The target is an HTH arsR-type domain-containing protein from Arthrobacter alpinus.

Target sequence: MCCVDRLYAKGRMMNYMPRIIRTEDPAWSDLVEAAVQALGNSVRAGVVRFLRSRPEGATKAEIRASLNILSTTLNGALDVLESTGVIKPRLRSEQGRRAIVFTLDTARCDELQQAWLDYVSGN

Starting nanobody, numbered sequentially along the chain: EVQLVESGGGLVQAGGSLRLSCVASGITVETASLAWYRQPPGNERDWVATIFLKYTSYADSVKGRFTVSRDNAKNTLYLQMNSLEPEDTATYYCWDRNNEIWGQGTLVTVSS

Here is the predicted structure of the unmutated complex.
Amino acid sequence: MCCVDRLYAKGRMMNYMPRIIRTEDPAWSDLVEAAVQALGNSVRAGVVRFLRSRPEGATKAEIRASLNILSTTLNGALDVLESTGVIKPRLRSEQGRRAIVFTLDTARCDELQQAWLDYVSGN
Amino acid sequence: EVQLVESGGGLVQAGGSLRLSCVASGITVETASLAWYRQPPGNERDWVATIFLKYTSYADSVKGRFTVSRDNAKNTLYLQMNSLEPEDTATYYCWDRNNEIWGQGTLVTVSS
């Protein structure tokens, strides 16, 4: 094991960056934390941006093709986006075919974007 | 191969409590990205709660009333539902995002 684990001492090593020291910043709410988790990485932001233009949603394969990324990279992003409530799975049935698509919860996404803007504005 | 089986649904009066279980096989609950969703009659499936590693998140409509948790030894995900309201009536689904697997659902009916 290398020293990387000590550099990520708060256990938020990959897509879960360490929080700013929480006990010293009461403005760092759970909502602000969710905003950073959902949008603080280029892949996750890219997924959100792609889905925002597609109210009907997209399959994992469609998202992967659009962003031109590996399936394992997309899985990590989807883990975070679903755990923060930004995306939802949906069953889409059409003409006898069923597919699982991921849709953006626009209200949740707007809420997180606003929470981040409020935080960095000092509000 | 991956299978999620929900149980624990039933009829409960408003103000009551219920605990749902989702027994998993083919995955390890401790490290999986798992969620509870619910589908009220005639409506879309809505997010309820998510657990991933040490993080949990809740929809505003259930925050403070519902608690998601897991028992790694039993490979089981739980949803503790307290202070139930008629609008909580829905079929509740366990969801594994990485394998894109839903459980079959368990019906919760909250009567006035």

All structures and binding effects here are predictions from modelled interfaces, not measurements.

## Trial 1

Trp95Phe/Arg97Ser — predicted call: worse. In the starting design, which is the baseline, CDR3's Trp95 lies against target Ile100. Arg97 forms a salt bridge with target Asp79, hydrogen-bonds to the backbone of Asn75, and packs against Asn75, Leu78, Asp79, Glu82 and Phe102. The variant has no reliable docking geometry. Serine lacks arginine's reach and charge, and phenylalanine offers less surface than tryptophan, so either mutation could be responsible.

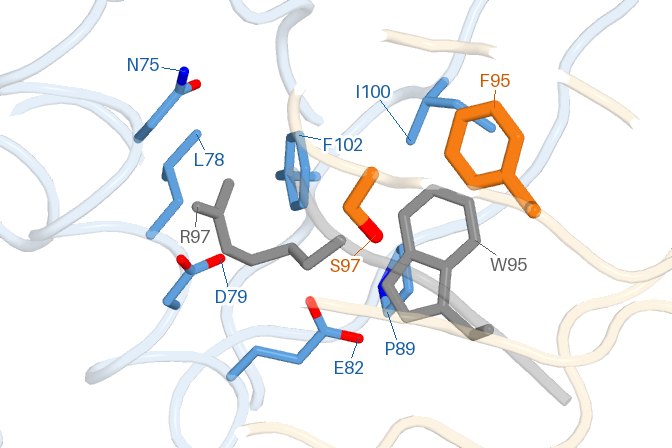
Trp95Phe/Arg97Ser near target Asn75, Asp79, Glu82 and Ile100, with old side chains gray, new ones orange and target residues blue. The close-ups each come from a single predicted structure, whose polar contacts are dashed; a bond that most other predictions lack is treated as absent in the text.

## Trial 2

With Arg97Tyr, binding to the target drops, per model. The complex becomes too uncertain to read contacts from, and this time position 97 alone accounts for it. Tyrosine is large and can hydrogen-bond, but it is neutral and its ring is rigid. Bulk is apparently no substitute for a flexible, positive side chain beside the target's acidic Asp79 and Glu82.

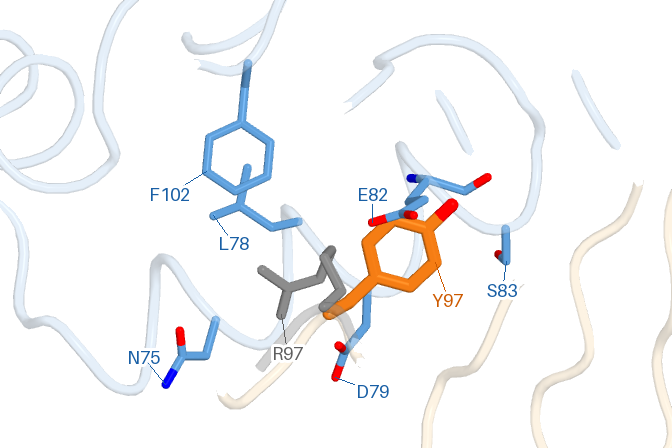
Arg97Tyr laid onto the baseline pose, near target Asn75, Leu78, Asp79 and Glu82.

## Trial 3

All told, the Tyr55Leu/Glu100Asp variant is predicted to bind the target more weakly. Both binder positions are peripheral in the baseline: Tyr55 in CDR2 grazes target Arg19 and Gln37, and Glu100 in CDR3 brushes target Lys60, Ile100 and Phe102. The mutations remove an aromatic ring and shorten an acidic side chain, and no dependable pose emerges. Such light contacts do not explain the loss.

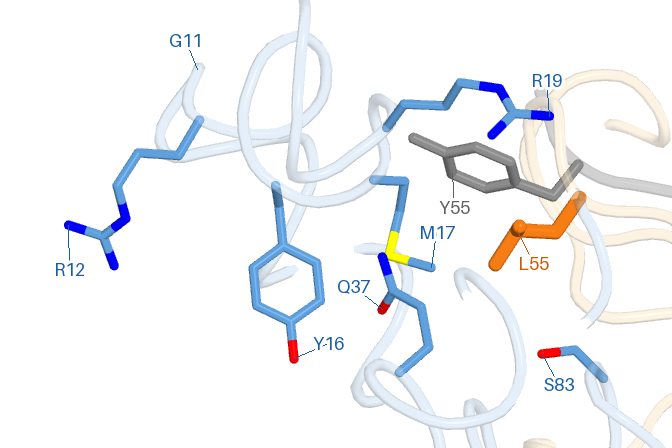
Tyr55Leu, with target Tyr16, Met17, Arg19 and Gln37 among the residues drawn.

## Trial 4

Ser33His/Thr50Lys — predicted call: worse. In the baseline, Ser33 in CDR1 sits against target Asp79, and Thr50 in CDR2 against target Ser83. The variant cannot be placed with any certainty. Lysine might seem a good match for an acidic helix, but both mutations put larger side chains where small ones already reach the target, so crowding is a plausible cause.

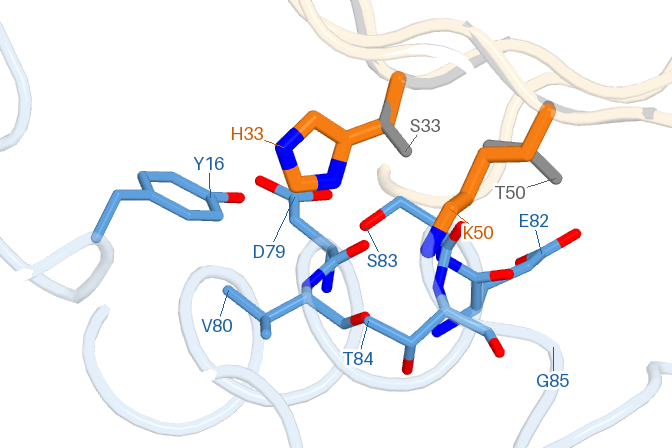
Ser33His/Thr50Lys laid onto the baseline pose, near target Asp79, Val80, Glu82 and Ser83.

## Trial 5

Arg97Asn lowers binding to the target, per model, and leaves the docking unresolved. Asparagine keeps a hydrogen-bond donor, but it cannot form a salt bridge with target Asp79 and is probably too short to cover the surface from Asn75 to Phe102. Together with the tyrosine result, this suggests that position 97 needs positive charge, probably on a long side chain.

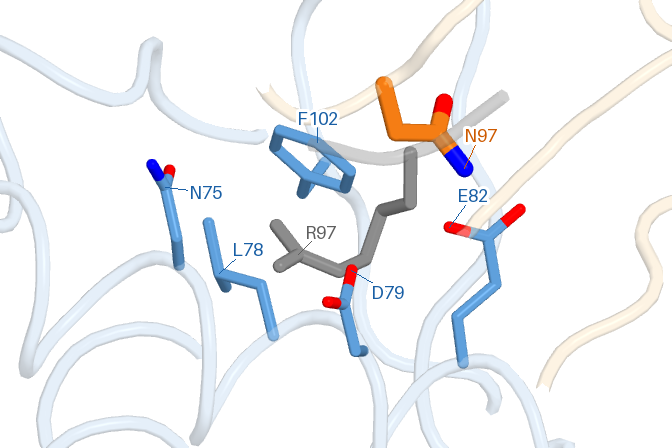
Arg97Asn beside target Asn75, Leu78, Asp79, Glu82 and Phe102.

## Trial 6

Overall, the Ser33Asn/Tyr55Asp variant is expected to bind more weakly. It yields no trustworthy pose. Asparagine adds bulk where binder Ser33 meets target Asp79, while aspartate replaces the ring that skims target Arg19 and Gln37. Any attraction between the new acid and Arg19 is evidently not enough, though the effects of the two mutations cannot be separated.

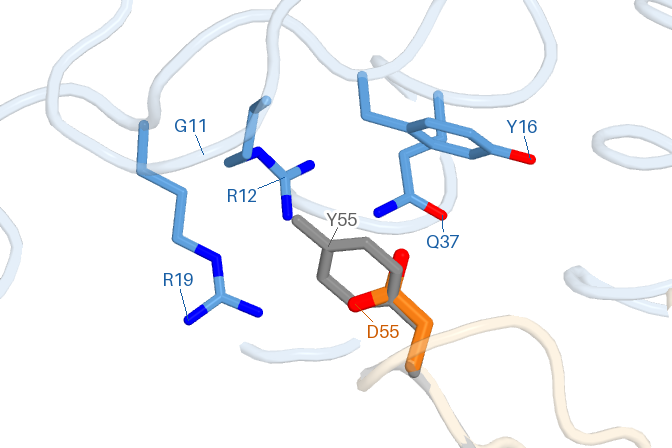
Tyr55Asp laid onto the baseline pose, near target Arg12, Tyr16, Arg19 and Gln37.

## Trial 7

Phe52Tyr — predicted call: better. Phe52 in CDR2 packs against target Tyr16 and Asp79, whereas Tyr52 keeps only Asp79, and the nanobody shifts on the target. Binder Asn98 gains a hydrogen bond to target Asn75. Binder Arg97 loses its bond to the Asn75 backbone, and framework Tyr37 comes away from target Pro89.

The added hydroxyl has no identified hydrogen-bond partner, so the gain may come from the new seating, or from a more polar ring suiting this acidic surface. Phe52Tyr enters the baseline.

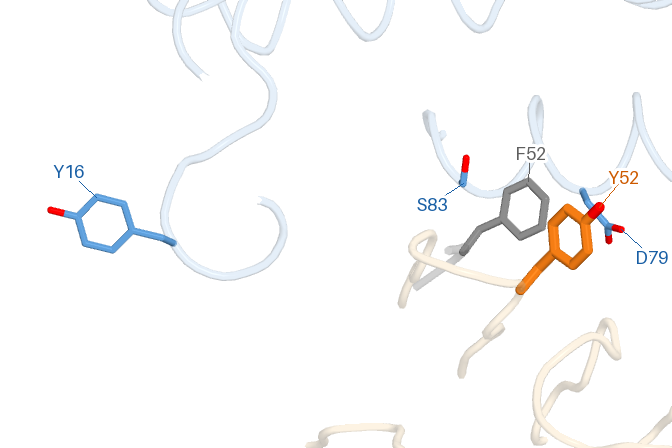
Phe52Tyr beside target Tyr16, Asp79 and Ser83.

## Trial 8

With Thr50Asn/Thr56Ile, binding to the target rises, per model. In the shifted baseline, binder Thr50 hydrogen-bonds to target Glu82, and Asn50 keeps that bond. Position 56, also in CDR2, only grazes target Ser83 with either side chain. Asparagine's amide reaches further than threonine's hydroxyl and may meet the carboxylate at a better angle, but the unchanged contacts do not explain the gain. Both mutations are carried forward.

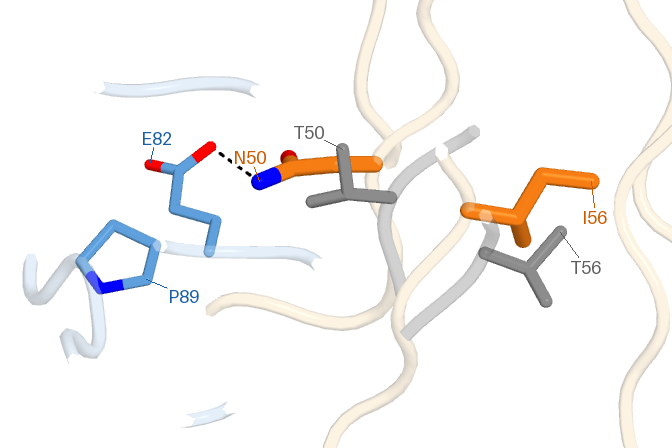
Thr50Asn/Thr56Ile, with target Glu82 and Pro89 drawn.

## Trial 9

All told, the Tyr52Phe/Tyr55Phe variant binds the target far more weakly in the prediction. In the baseline, binder Tyr52 rests on target Asp79, and Tyr55 now lies against target Val80 and Ser83. Both rings remain, yet without their hydroxyls the model finds no convincing placement. Reversing the helpful Phe52Tyr probably contributes, and the share due to position 55 is unknown.

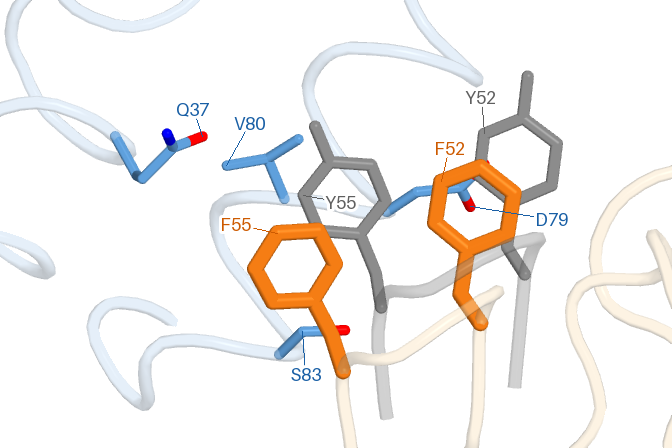
Tyr52Phe/Tyr55Phe near target Gln37, Asp79, Val80 and Ser83.

## Trial 10

Asn50Ser/Tyr52Phe — predicted call: worse. Binder Ser50 still hydrogen-bonds to target Glu82, Phe52 still packs on target Asp79, and framework Trp102 even gains contact with target Leu91. These contacts do not account for the decline. It fits the earlier preference for tyrosine at 52, although the shorter donor at 50 could also matter.

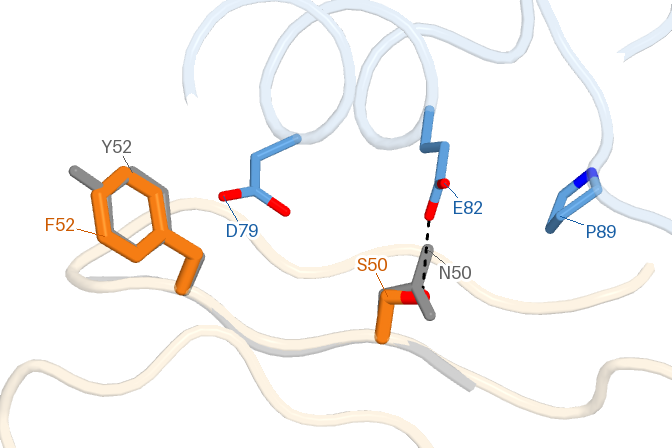
Asn50Ser/Tyr52Phe near target Asp79, Glu82 and Pro89.

## Trial 11

Tyr52Leu/Arg97Gly makes binding drop sharply, per model. Baseline Arg97 packs against target Asn75 and forms salt bridges with both Asp79 and Glu82. Glycine removes that side chain entirely and may loosen CDR3, while leucine replaces the flat ring resting on target Asp79. No credible pose remains. Both positions have already proved sensitive, so this trial says little about leucine itself.

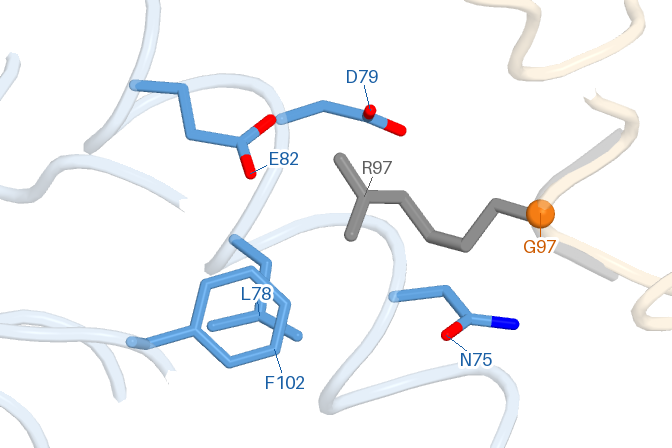
Arg97Gly laid onto the baseline pose, near target Asn75, Leu78, Asp79 and Glu82.

## Trial 12

On balance, the Ser33Thr/Ser57Gly variant is predicted to bind much more strongly. Binder Ser33 hydrogen-bonds to target Asp79 in the baseline, and Thr33 packs against it instead. Position 57 in CDR2 only skims target Glu82 and Ser83, before and after. Nearby, binder Asn50 gains a hydrogen bond to the Asp79 backbone, and Tyr52 extends its packing to target Gly76 and Val80, while Tyr55 leaves Ser83.

Threonine's methyl may fill a small gap, and glycine may give CDR2 the room or flexibility to settle against the helix. Neither is tested alone, and both join the baseline.

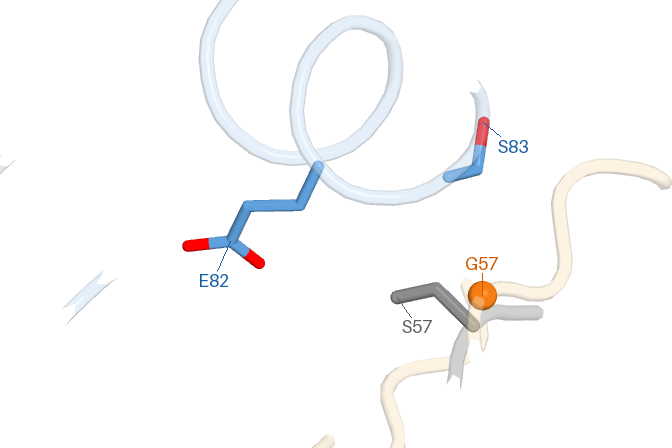
Ser57Gly beside target Glu82 and Ser83.

## Trial 13

Tyr52Phe/Gly57Ser — predicted call: far worse. Baseline Tyr52 lies across target Gly76, Asp79 and Val80, and Gly57 sits at the edge of target Glu82 and Ser83. With both binder positions reverted, the binding mode becomes uncertain. The close fit of CDR2 may depend on the tyrosine hydroxyl, on the absence of a side chain at 57, or on both.

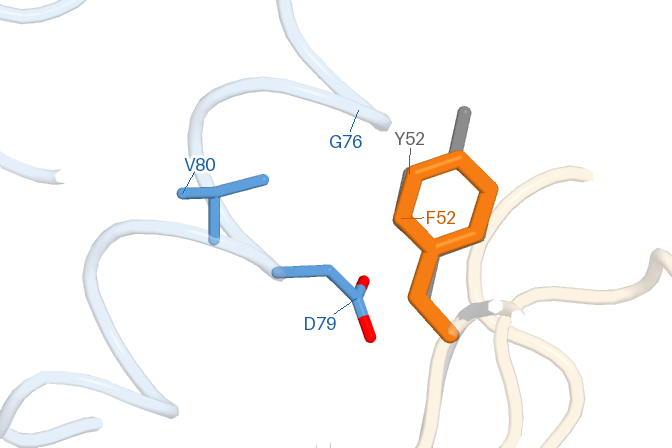
Tyr52Phe laid onto the baseline pose, near target Gly76, Asp79 and Val80.

## Trial 14

With Tyr55Phe/Ile56Thr, binding to the target falls steeply, per model. Binder Tyr55 packs against target Gln37 and Val80 in the baseline, whereas Ile56 hardly reaches target Ser83. The variant has no well-supported pose. Position 55 is the likelier cause, since it is more engaged and a hydroxyl would suit the polar Gln37, but no hydrogen bond is identified there.

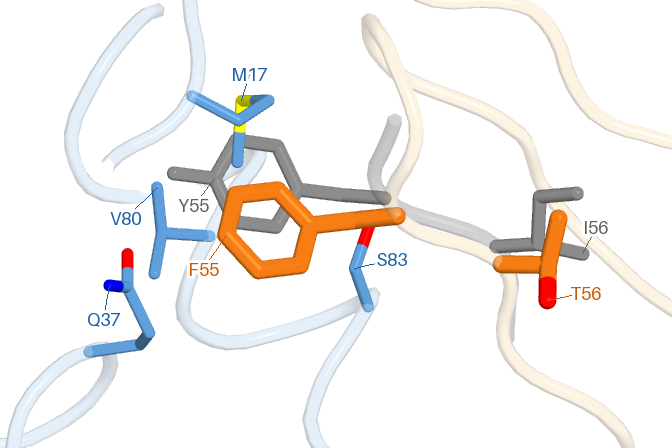
Tyr55Phe/Ile56Thr near target Met17, Gln37, Val80 and Ser83.

## Trial 15

All told, the Asn50Thr/Tyr55Phe variant is expected to bind far more weakly. Baseline Asn50 hydrogen-bonds to the side chains of target Asp79 and Glu82 and to the Asp79 backbone. The variant docks differently: Thr50 merely packs on target Ser83, and Phe55 leaves target Gln37 and Val80 for Met17. Threonine probably cannot reproduce the amide's network, and the more hydrophobic ring may prefer methionine. Either could drive the move.

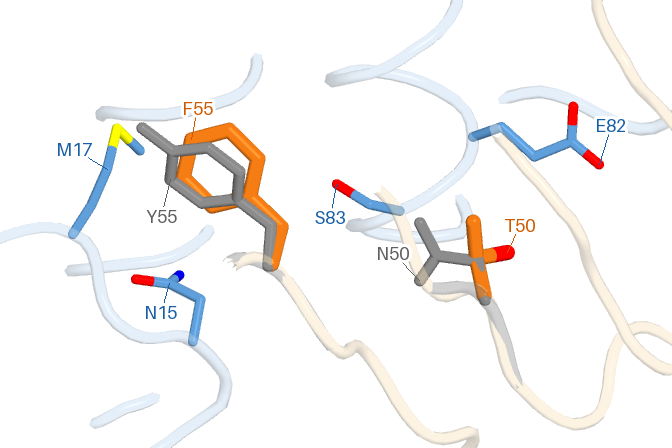
Asn50Thr/Tyr55Phe with the baseline binder laid onto the new pose, near target Asn15, Met17, Glu82 and Ser83.

## Trial 16

Ile56Thr — predicted call: about the same. Either side chain just brushes target Ser83, and binder Thr33 picks up contact with target Asn75 without a clear benefit. The baseline keeps Ile56. This tolerance points to Tyr55Phe as the cause of the loss in trial 14. It also suggests, less directly because the background differs, that Thr50Asn supplies the gain in trial 8.

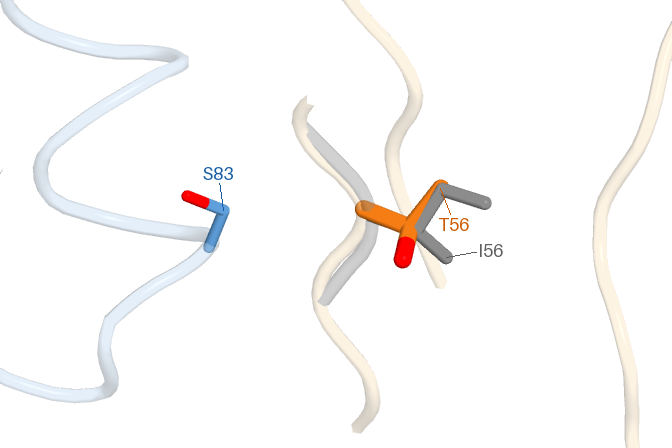
Ile56Thr beside target Ser83.

## Resulting design

The best design overall comes from trial 12 and carries Ser33Thr/Thr50Asn/Phe52Tyr/Thr56Ile/Ser57Gly. Its interface is modelled with confidence, and its predicted binding is far stronger than that of the starting design.

Final sequence: EVQLVESGGGLVQAGGSLRLSCVASGITVETATLAWYRQPPGNERDWVANIYLKYIGYADSVKGRFTVSRDNAKNTLYLQMNSLEPEDTATYYCWDRNNEIWGQGTLVTVSS

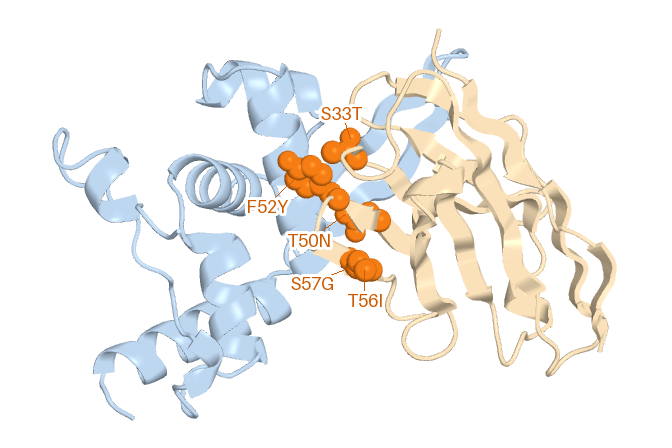
The whole final complex, with the target pale blue, the binder pale orange and the side chains that differ from the start as orange spheres.

## What the target wants

The predictions favor a binder built around the target helix from Asn75 to Ser83, especially its acidic Asp79 and Glu82. Binder position 97 suits a long, positive arginine that pairs with both acids, and position 50 suits an asparagine that hydrogen-bonds to them. Tyrosine is preferred at 52, covering target Gly76, Asp79 and Val80, and at 55, against target Gln37 and Val80. A compact threonine at 33 and glycine at 57 are favored as a pair, while 56 accepts isoleucine or threonine.

Binder Asn98 adds a hydrogen bond to target Asn75. On the target's strands, binder Trp47, Trp95 and Trp102 cover Pro89, Ile100 and Leu91 respectively, though none is tested alone. Binder Arg45 also packs on Leu91 but sits near target Arg98, and binder Lys54 sits near target Arg22; whether relieving these like-charge pairings would help is untested.

The predictions argue against neutral replacements for binder Arg97 and against removing the hydroxyl of Tyr52 or Tyr55. With weaker evidence, from paired mutations only, they also disfavor residues larger than threonine at 33 and a long side chain such as lysine at 50.